User: Consider the surface this binder covers: mostly one face of a helix, with a strand and a loop beside it, mixing greasy, polar and charged side chains. The target is a DUF4258 domain-containing protein from Rhodospirillaceae, possibly a single domain of it. The binder is a nanobody. Here are the starting sequences.
Target: MARRNVPTPIFPAHTKRLHALVSAHDCGFKYTFHALEEMTKADILRNDVEYVLRRATVQKVEQNQFEETWNCVGSDMDERRLEIVVVAYEREIKIKIITAWVRRP
Starting nanobody: QVQLVESGGGLVQAGGSLRLSCAASGSIFNFDLIGWYRQAPGKQRELVAAINSDGSLNYADSVKGRFTLSRDNAKNTVYLQMNSLKPEDTAVYYCNVHSNGIYWGQGTQVTVSS

A model of the two together, with the target as the first chain:
């Protein structure tokens, strides 16, 4: 069975900006209603989200009519692979969590 | 470990009010998230109202303008004030907190009659 390589970030510039943002001392995290529901169902804590985002890679960037969203992928402390969709407000030093889930293998 | 005790449920006429309480064993400022869920018979549990740790409040569209979250830090208690109650608000209401885990209370029954 062929060994799978760890994928490189598709969006390295966004990944660098993500890490800079979430590492800021005063970074504020805001959770949408949908994110709260999904996190509760999947047993995902705020600490899991923050841990993952500091180490994640941005693997998808989408622009809609209102906002640019980043799909951030990484492992939590229990080695679960999480995908977290965010909107970054770099001027305000804030990040909005749109949704989060445990990725399927 | 966090323990949560809900109270304040009961039977009330449509248009009436109830105030639910959730008393916590730890300081409520230490919780990442405090919320109220409800579950009607045969339905999935749904989030009704939540307080984030930054103090921001979120409500389900079905309860906006009728339900109000508040907290009393001195009593380690969170309240859900429910006004203008409708029969569709009938459910078991659960307090939920996120901290070093996700914790639930035992639930309190709210029944709204016509």
């Amino acid at each position: 069975m062929a060994r799978r390589n760890v994928p490189t970030p598709i969006f390295p510039a966004h990944t660098k900006r993500l890490h800079a943002l979430v590492s800021a001392h005063d970074c504020g995290f805001k959770y949408t209603f949908h994110a709260l529901e999904e996190m509760t169902k999947a047993d995902i804590l705020r600490n899991d989200v923050e841990y993952v985002l500091r180490r994640a890679t941005v693997q998808k960037v989408e622009q809609n009519q209102f906002e640019e969203t980043w799909n951030c992928v990484g492992s939590d402390m229990d080695e679960r692979r999480l995908e977290i969709v965010v909107v970054a407000y770099e001027r305000e030093i804030k990040i909005k969590i749109i949704t989060a889930w445990v990725r399927r293998p | 470990q966090v323990q949560l005790v809900e109270s304040g449920g009961g039977l009330v006429q449509a248009g009436g009010s109830l105030r639910l309480s959730c008393a916590a064993s730890g300081s409520i400022f230490n919780f990442d998230l405090i919320g109220w869920y409800r579950q009607a018979p045969g339905k999935q549990r749904e989030l009704v109202a939540a307080i984030n740790s930054d103090g921001s409040l979120n409500y389900a569209d079905s309860v906006k303008g009728r339900f109000t979250l508040s907290r009393d830090n001195a009593k380690n208690t969170v309240y859900l004030q429910m006004n203008s109650l409708k029969p569709e608000d009938t459910a078991v209401y659960y307090c939920n907190v996120h901290s070093n885990g996700i914790y639930w209370g035992q639930g309190t029954q709210v029944t709204v009659s016509s």
What holds the two together at the outset?

Advisor: Every structure and every verdict on binding here comes from computation, not from an experiment. Numbering simply counts along each chain. In the starting model, the binder's L33 in CDR1 sits against the target's L36, framework residue L47 covers F33, L36 and E37, and N58 in CDR2 touches F33. In CDR3, H98 hydrogen-bonds to T40, while I102 lies against T40, D43 and L45.

User: Take H98N. H98 hydrogen-bonds to the target's T40 and rests against it. Would this swap be a step backward for the binder?

Advisor: No, the prediction is a large step forward, so H98N is carried into the parent. The N98 side chain hydrogen-bonds to the backbone of I44 and R46 and touches L45. A likely reason is that the small amide suits exposed backbone here better than the bulkier ring does.

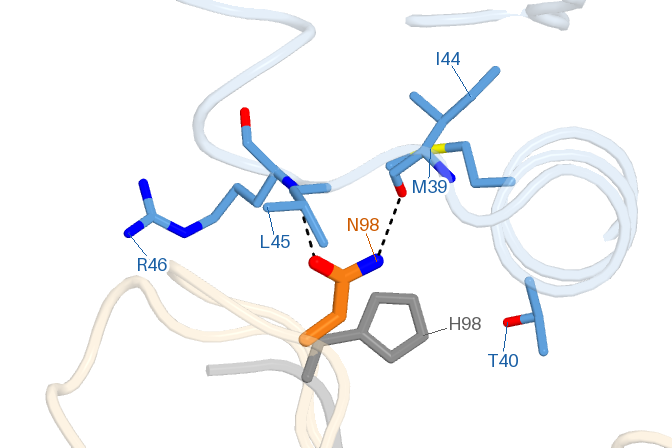
H98N near target residues M39, T40, I44, L45 and R46, with the old side chain in gray, the new one in orange and the target in blue. Dashes in these pictures mark polar contacts in a single prediction; the text counts only contacts that most of the models share.

User: Next, F31V+L33A+S99K. The backbone of F31, in CDR1, hydrogen-bonds to R46, and its ring lies on that residue. L33 touches Y31, L36 and R46, and S99 in CDR3 pairs backbone to backbone with N47. If these swaps were the only difference from the parent, would binding remain the same?

Advisor: No, it is predicted to decrease sharply, and the parent stands. The model finds no dependable placement for the mutant, so there are no new contacts to read. L33A probably hurts by cutting away most of a greasy side chain, though the three swaps can't be separated.

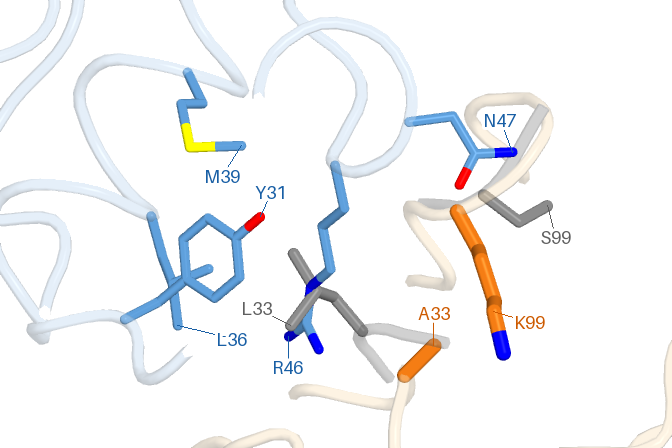
L33A and S99K near target residues Y31, L36, M39, R46 and N47.

User: Now F31E+N52K+N58Y+S99P. F31 and S99 have the roles just described. In CDR2, N52 rests against K30 and Y31 and its side chain hydrogen-bonds to the backbone of Y31, while N58 only grazes Y31, T32 and F33. Does this mutant gain or lose affinity compared with the parent?

Advisor: It loses affinity, by a wide margin in the prediction, and is dropped. Again no reliable pose emerges. One plausible problem is N52K, which brings a positive charge up to the target's own positive K30, but the group was tested only as a whole.

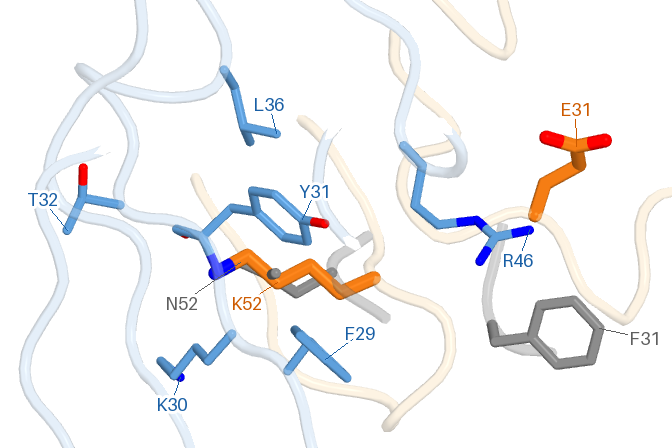
F31E and N52K, laid onto the earlier design's pose, near target residues F29, K30, Y31, T32, L36 and R46.

User: What about F31L+L33W+D54L+I102F? F31 and L33 still hold their CDR1 contacts, D54 in CDR2 sits by K30, and I102 in CDR3 touches D43 and L45. Does this mutant lose affinity for the target?

Advisor: Yes, the predicted loss is large, and the parent is unchanged. The mutant's position on the target can't be trusted, so its contacts are unknown. The added bulk of W33 and F102 may crowd the interface, but no single swap can be blamed.

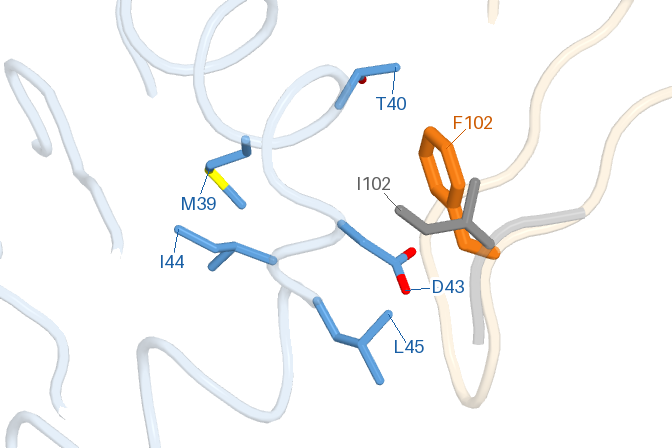
I102F, laid onto the earlier design's pose, near target residues M39, T40, D43, I44 and L45.

User: Try I102V alone. I102 touches D43 and L45. Would it be a step backward?

Advisor: Yes, binding is predicted to worsen, clearly though not drastically, so I102 stays. V102 still meets L45 but no longer reaches D43. Valine's shorter side chain probably explains that.

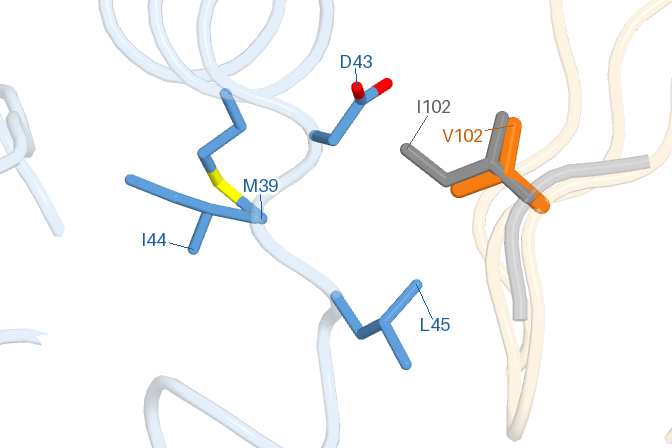
I102V near target residues M39, D43, I44 and L45.

User: Then L33F+I34M+S56D+N98H. L33 touches Y31, L36 and R46; I34, also in CDR1, has no lasting contact; S56 in CDR2 just brushes K30; and N98 holds the backbone of I44 and R46. If these were the only differences from the parent, would binding remain the same?

Advisor: No, it is expected to decrease greatly, and none of the four is kept. The binder shifts on the target. F33 of the binder now meets the target's F33 and L36, D56 touches F33, and H98 returns to T40 while also touching L36. M34 still contacts nothing lasting. Losing N98's bonds to the target backbone is a likely part of the cost, alongside three other swaps.

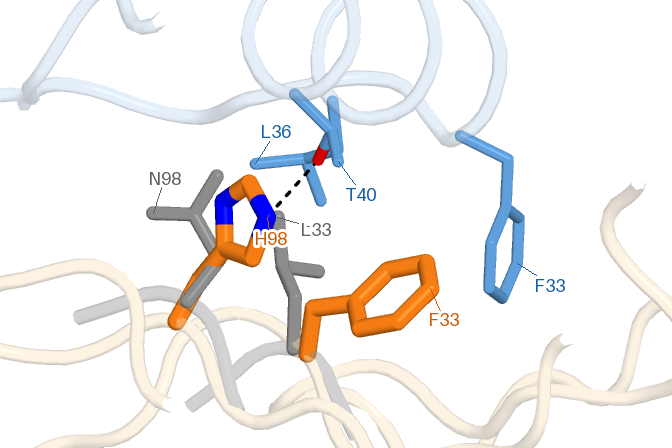
L33F and N98H, with the old binder laid onto the new pose, near target residues F33, L36 and T40.

User: Consider F31W+N52I+N58H. F31 bonds to R46 through its backbone, N52 holds the backbone of Y31 and touches K30, and N58 merely skims the strand and F33. Does affinity go up or down against the parent?

Advisor: It goes down, by a large predicted amount, and the parent remains. The pose moves: W31 loses its hold on the target, I52 lies against F33 and L36, and H58 reaches F33. The isoleucine can't replace the hydrogen bond that N52's polar side chain makes, which may contribute to the loss.

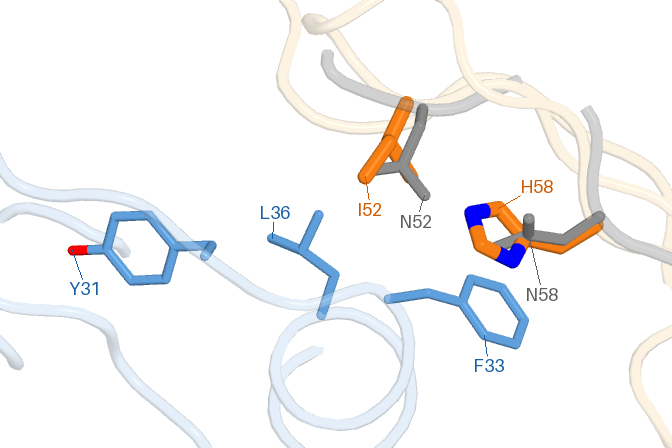
N52I and N58H, with the old binder laid onto the new pose, near target residues Y31, F33 and L36.

User: Next is F29S+N30G+D32L+N58K. F29 and N30 in CDR1 make no lasting contact, D32 forms a salt bridge with R46, and N58 has only its slight touch. Does this mutant lose affinity for the target?

Advisor: No, it is predicted to gain affinity, a plain improvement, and all four swaps join the parent. The pose shifts. L32 rests against Y31, L36 and R46, the backbone of G30 now bonds to R46, and K58 touches F33 and forms a salt bridge with E37. S29 stays out of contact. Leucine's greasy contact with Y31 and L36 may repay the lost salt bridge, though the gain belongs to the group.

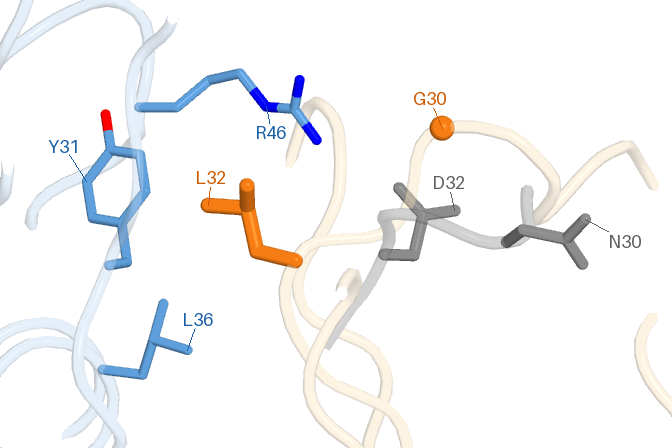
D32L and N30G, with the old binder laid onto the new pose, near target residues Y31, L36 and R46.

User: From this new parent, take G30Y+N52T+K58I+G101V. G30 bonds to R46 through its backbone, N52 holds the backbone of Y31 and touches F33, K58 pairs with E37, and G101 in CDR3 skims L45. Would that be a step backward?

Advisor: Yes, binding is predicted to worsen severely, and the parent stays put. The modelled pose is too uncertain to give contacts. Replacing two glycines with bulkier residues may strain the loops or crowd the target, but the combination hides each swap's share.

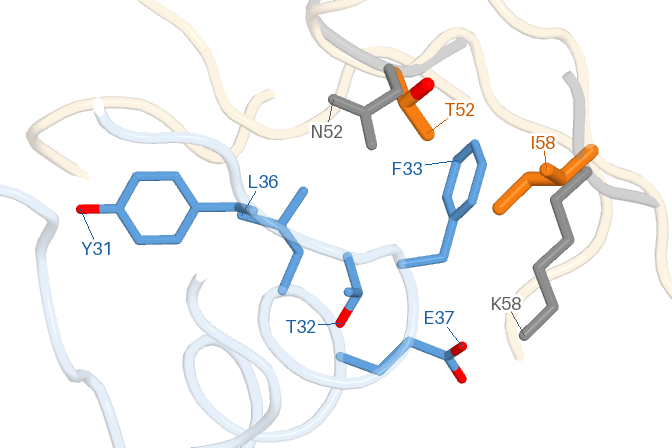
K58I and N52T, laid onto the earlier design's pose, near target residues Y31, T32, F33, L36 and E37.

User: And G30H+L32V+D54G? G30 bonds to R46, L32 covers Y31, L36 and R46, and D54 lightly meets K30. If only these differed from the parent, would binding remain the same?

Advisor: No, a large decrease is predicted, and the swaps are discarded. H30 keeps the backbone bond and V32 keeps all three neighbors, while G54 touches nothing. Elsewhere, L33 leaves F33 and N52 drops its bond to Y31. Removing D54's negative charge near K30 may matter, but these contacts don't fully explain so large a drop.

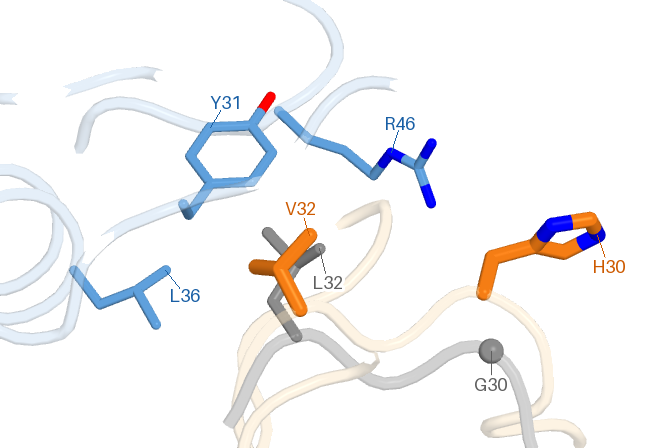
L32V and G30H near target residues Y31, L36 and R46.

User: Now S56G+K58D+S99I. S56 skims F33, K58 touches F33 and pairs with E37, and S99 skims R46. Does the mutant gain or lose affinity relative to the parent?

Advisor: It loses affinity, heavily according to the prediction, so the parent holds. No trustworthy pose results. K58D sets a negative charge near the target's negative E37, a probable source of repulsion, though two other swaps came with it.

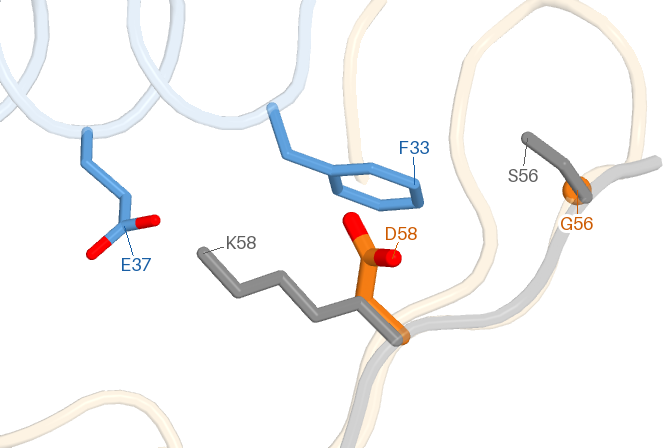
K58D and S56G, laid onto the earlier design's pose, near target residues F33 and E37.

User: Take F31G+L33V+I102L. F31 now only brushes R46, L33 rests against F33 and L36, and I102 touches T40 and L45. Does this mutant lose affinity?

Advisor: Yes, much of it is predicted to be lost, and nothing is carried over. The model can't settle on a pose. L33V leaves less greasy surface to meet F33 and L36, which may be one cause among the three swaps.

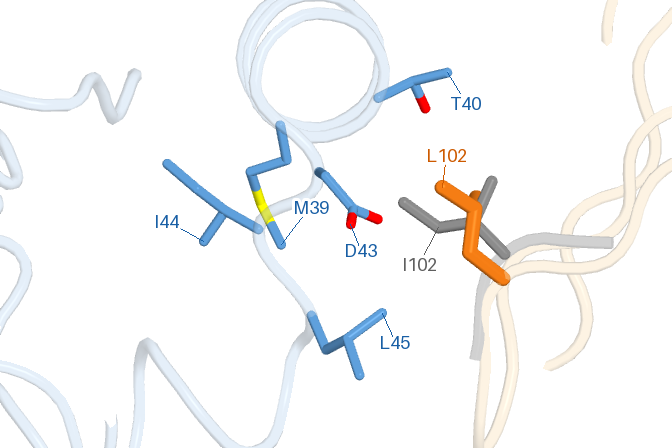
I102L near target residues M39, T40, D43, I44 and L45.

User: S99Y by itself, then. S99 merely skims R46. Is it a step backward?

Advisor: Yes, predicted binding worsens plainly, and S99 stays. The backbone of Y99 gains a hydrogen bond to R46, so the contacts don't explain the result. Tyrosine's much greater bulk may carry a cost they don't show.

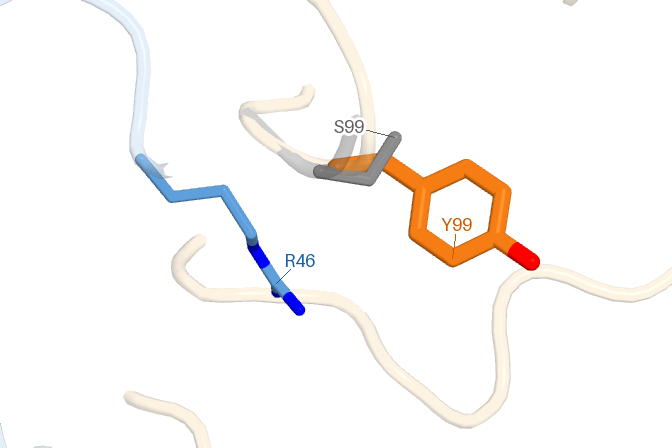
S99Y near target residue R46.

User: And I102Y alone, where I102 rests against T40 and L45? Would binding remain the same as the parent's?

Advisor: No, it is predicted to decrease greatly, so I102 is retained. Y102 actually touches more: T40, I44 and L45, with side-chain hydrogen bonds to the backbone of M39 and I44. The contact list therefore doesn't account for the loss. Perhaps a large, partly polar side chain suits this spot poorly.

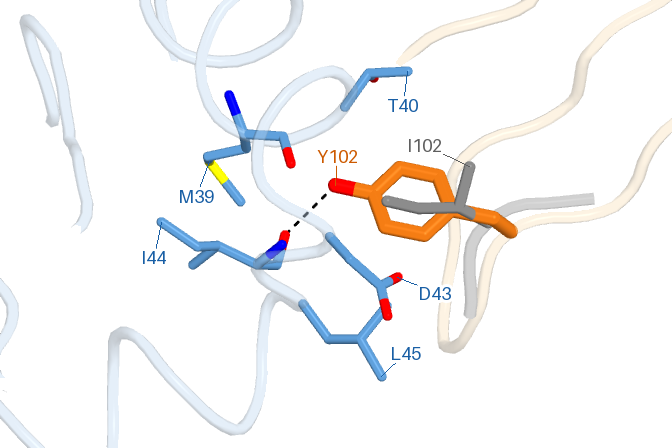
I102Y near target residues M39, T40, D43, I44 and L45.

User: Consider I34L+S56D+I102V. I34 has no lasting contact, S56 skims F33, and I102 touches T40 and L45. Does affinity rise or fall against the parent?

Advisor: It rises, a plain predicted gain, and all three swaps are carried forward. D56 now rests against F33, V102 meets T40 and D43, and L34 remains out of contact. N98 gains a bond to the backbone of I44, which may help, while N52 loses its bond to Y31. I102V was unfavorable alone in an earlier parent, so its effect seems to depend on its surroundings.

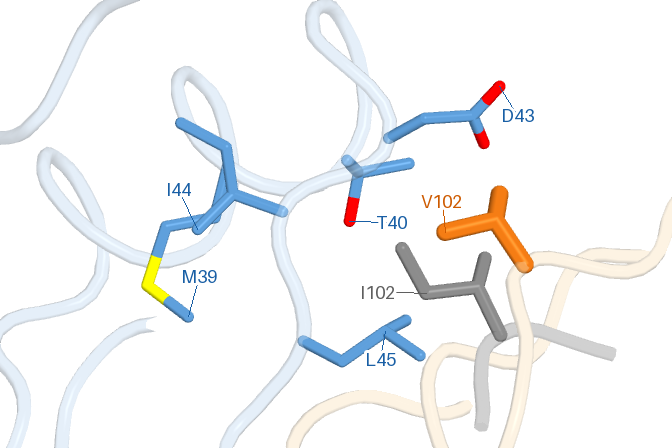
I102V near target residues M39, T40, D43, I44 and L45.

User: K58L alone: K58 touches F33 and forms the salt bridge with E37. Does the mutant lose affinity?

Advisor: No, affinity is predicted to be about the same, and K58 is kept. L58 still rests against F33 but gives up the salt bridge. Its greasy contact with F33 may make up for the missing charge.

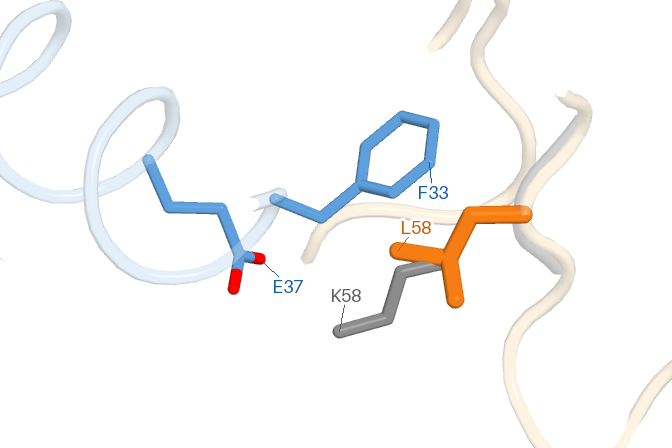
K58L near target residues F33 and E37.

User: And L57Y, next door in CDR2, where L57 barely reaches F33? Would it be a step backward?

Advisor: No, more like standing still: predicted binding is about unchanged, and the parent keeps L57. Y57 has the same marginal touch on F33, so this position probably contributes little.

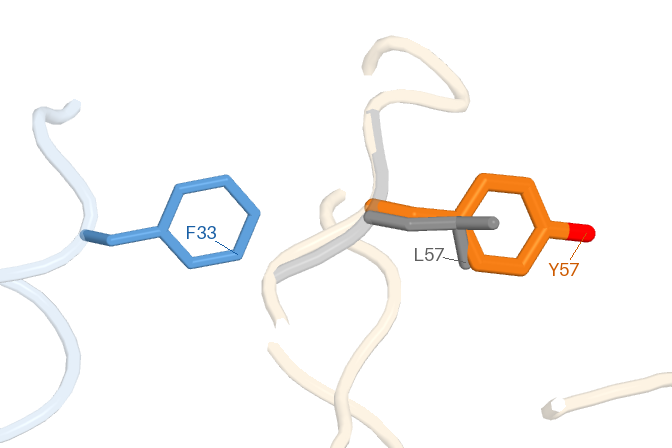
L57Y near target residue F33.

User: Which design comes out best overall?

Advisor: The parent that took in I34L+S56D+I102V. It also carries H98N and F29S+N30G+D32L+N58K, and it is predicted to bind far better than the starting nanobody.
Best design: QVQLVESGGGLVQAGGSLRLSCAASGSISGFLLLGWYRQAPGKQRELVAAINSDGDLKYADSVKGRFTLSRDNAKNTVYLQMNSLKPEDTAVYYCNVNSNGVYWGQGTQVTVSS

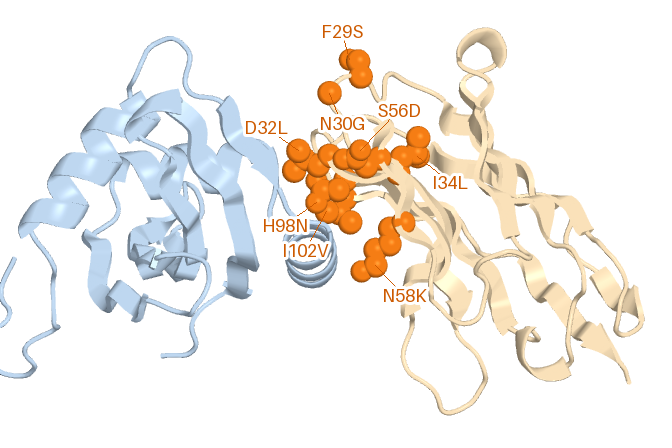
The whole final complex, with the target in pale blue, the binder in pale orange and the side chains that differ from the start as orange spheres.

User: So what does this target want from a binder?

Advisor: The predictions favor a greasy CDR1 centered on L32 and L33, facing Y31, F33 and L36. At position 33, alanine, valine, phenylalanine and tryptophan all appear only in losing groups, so leucine is the safe choice, though never tested alone. The same caution applies to keeping F31 and G30.

At position 98, asparagine is the clearest lesson: alone, it greatly improves on histidine, and its side chain can bond to the target's backbone. Position 102 favors a compact, greasy residue. Tyrosine alone is strongly unfavorable, and the choice between isoleucine and valine depends on the rest of the design.

In CDR2, position 58 should reach F33. Lysine and leucine do about equally well, so the salt bridge with E37 looks optional, but a negative charge there is best avoided. An acid at 54 suits K30, where it forms a salt bridge in the final model; D56 rests against F33, but its own effect is unproven. At position 99, keep the small serine, since tyrosine alone weakens predicted binding. Above all, added contacts don't guarantee a better prediction, as Y102 shows.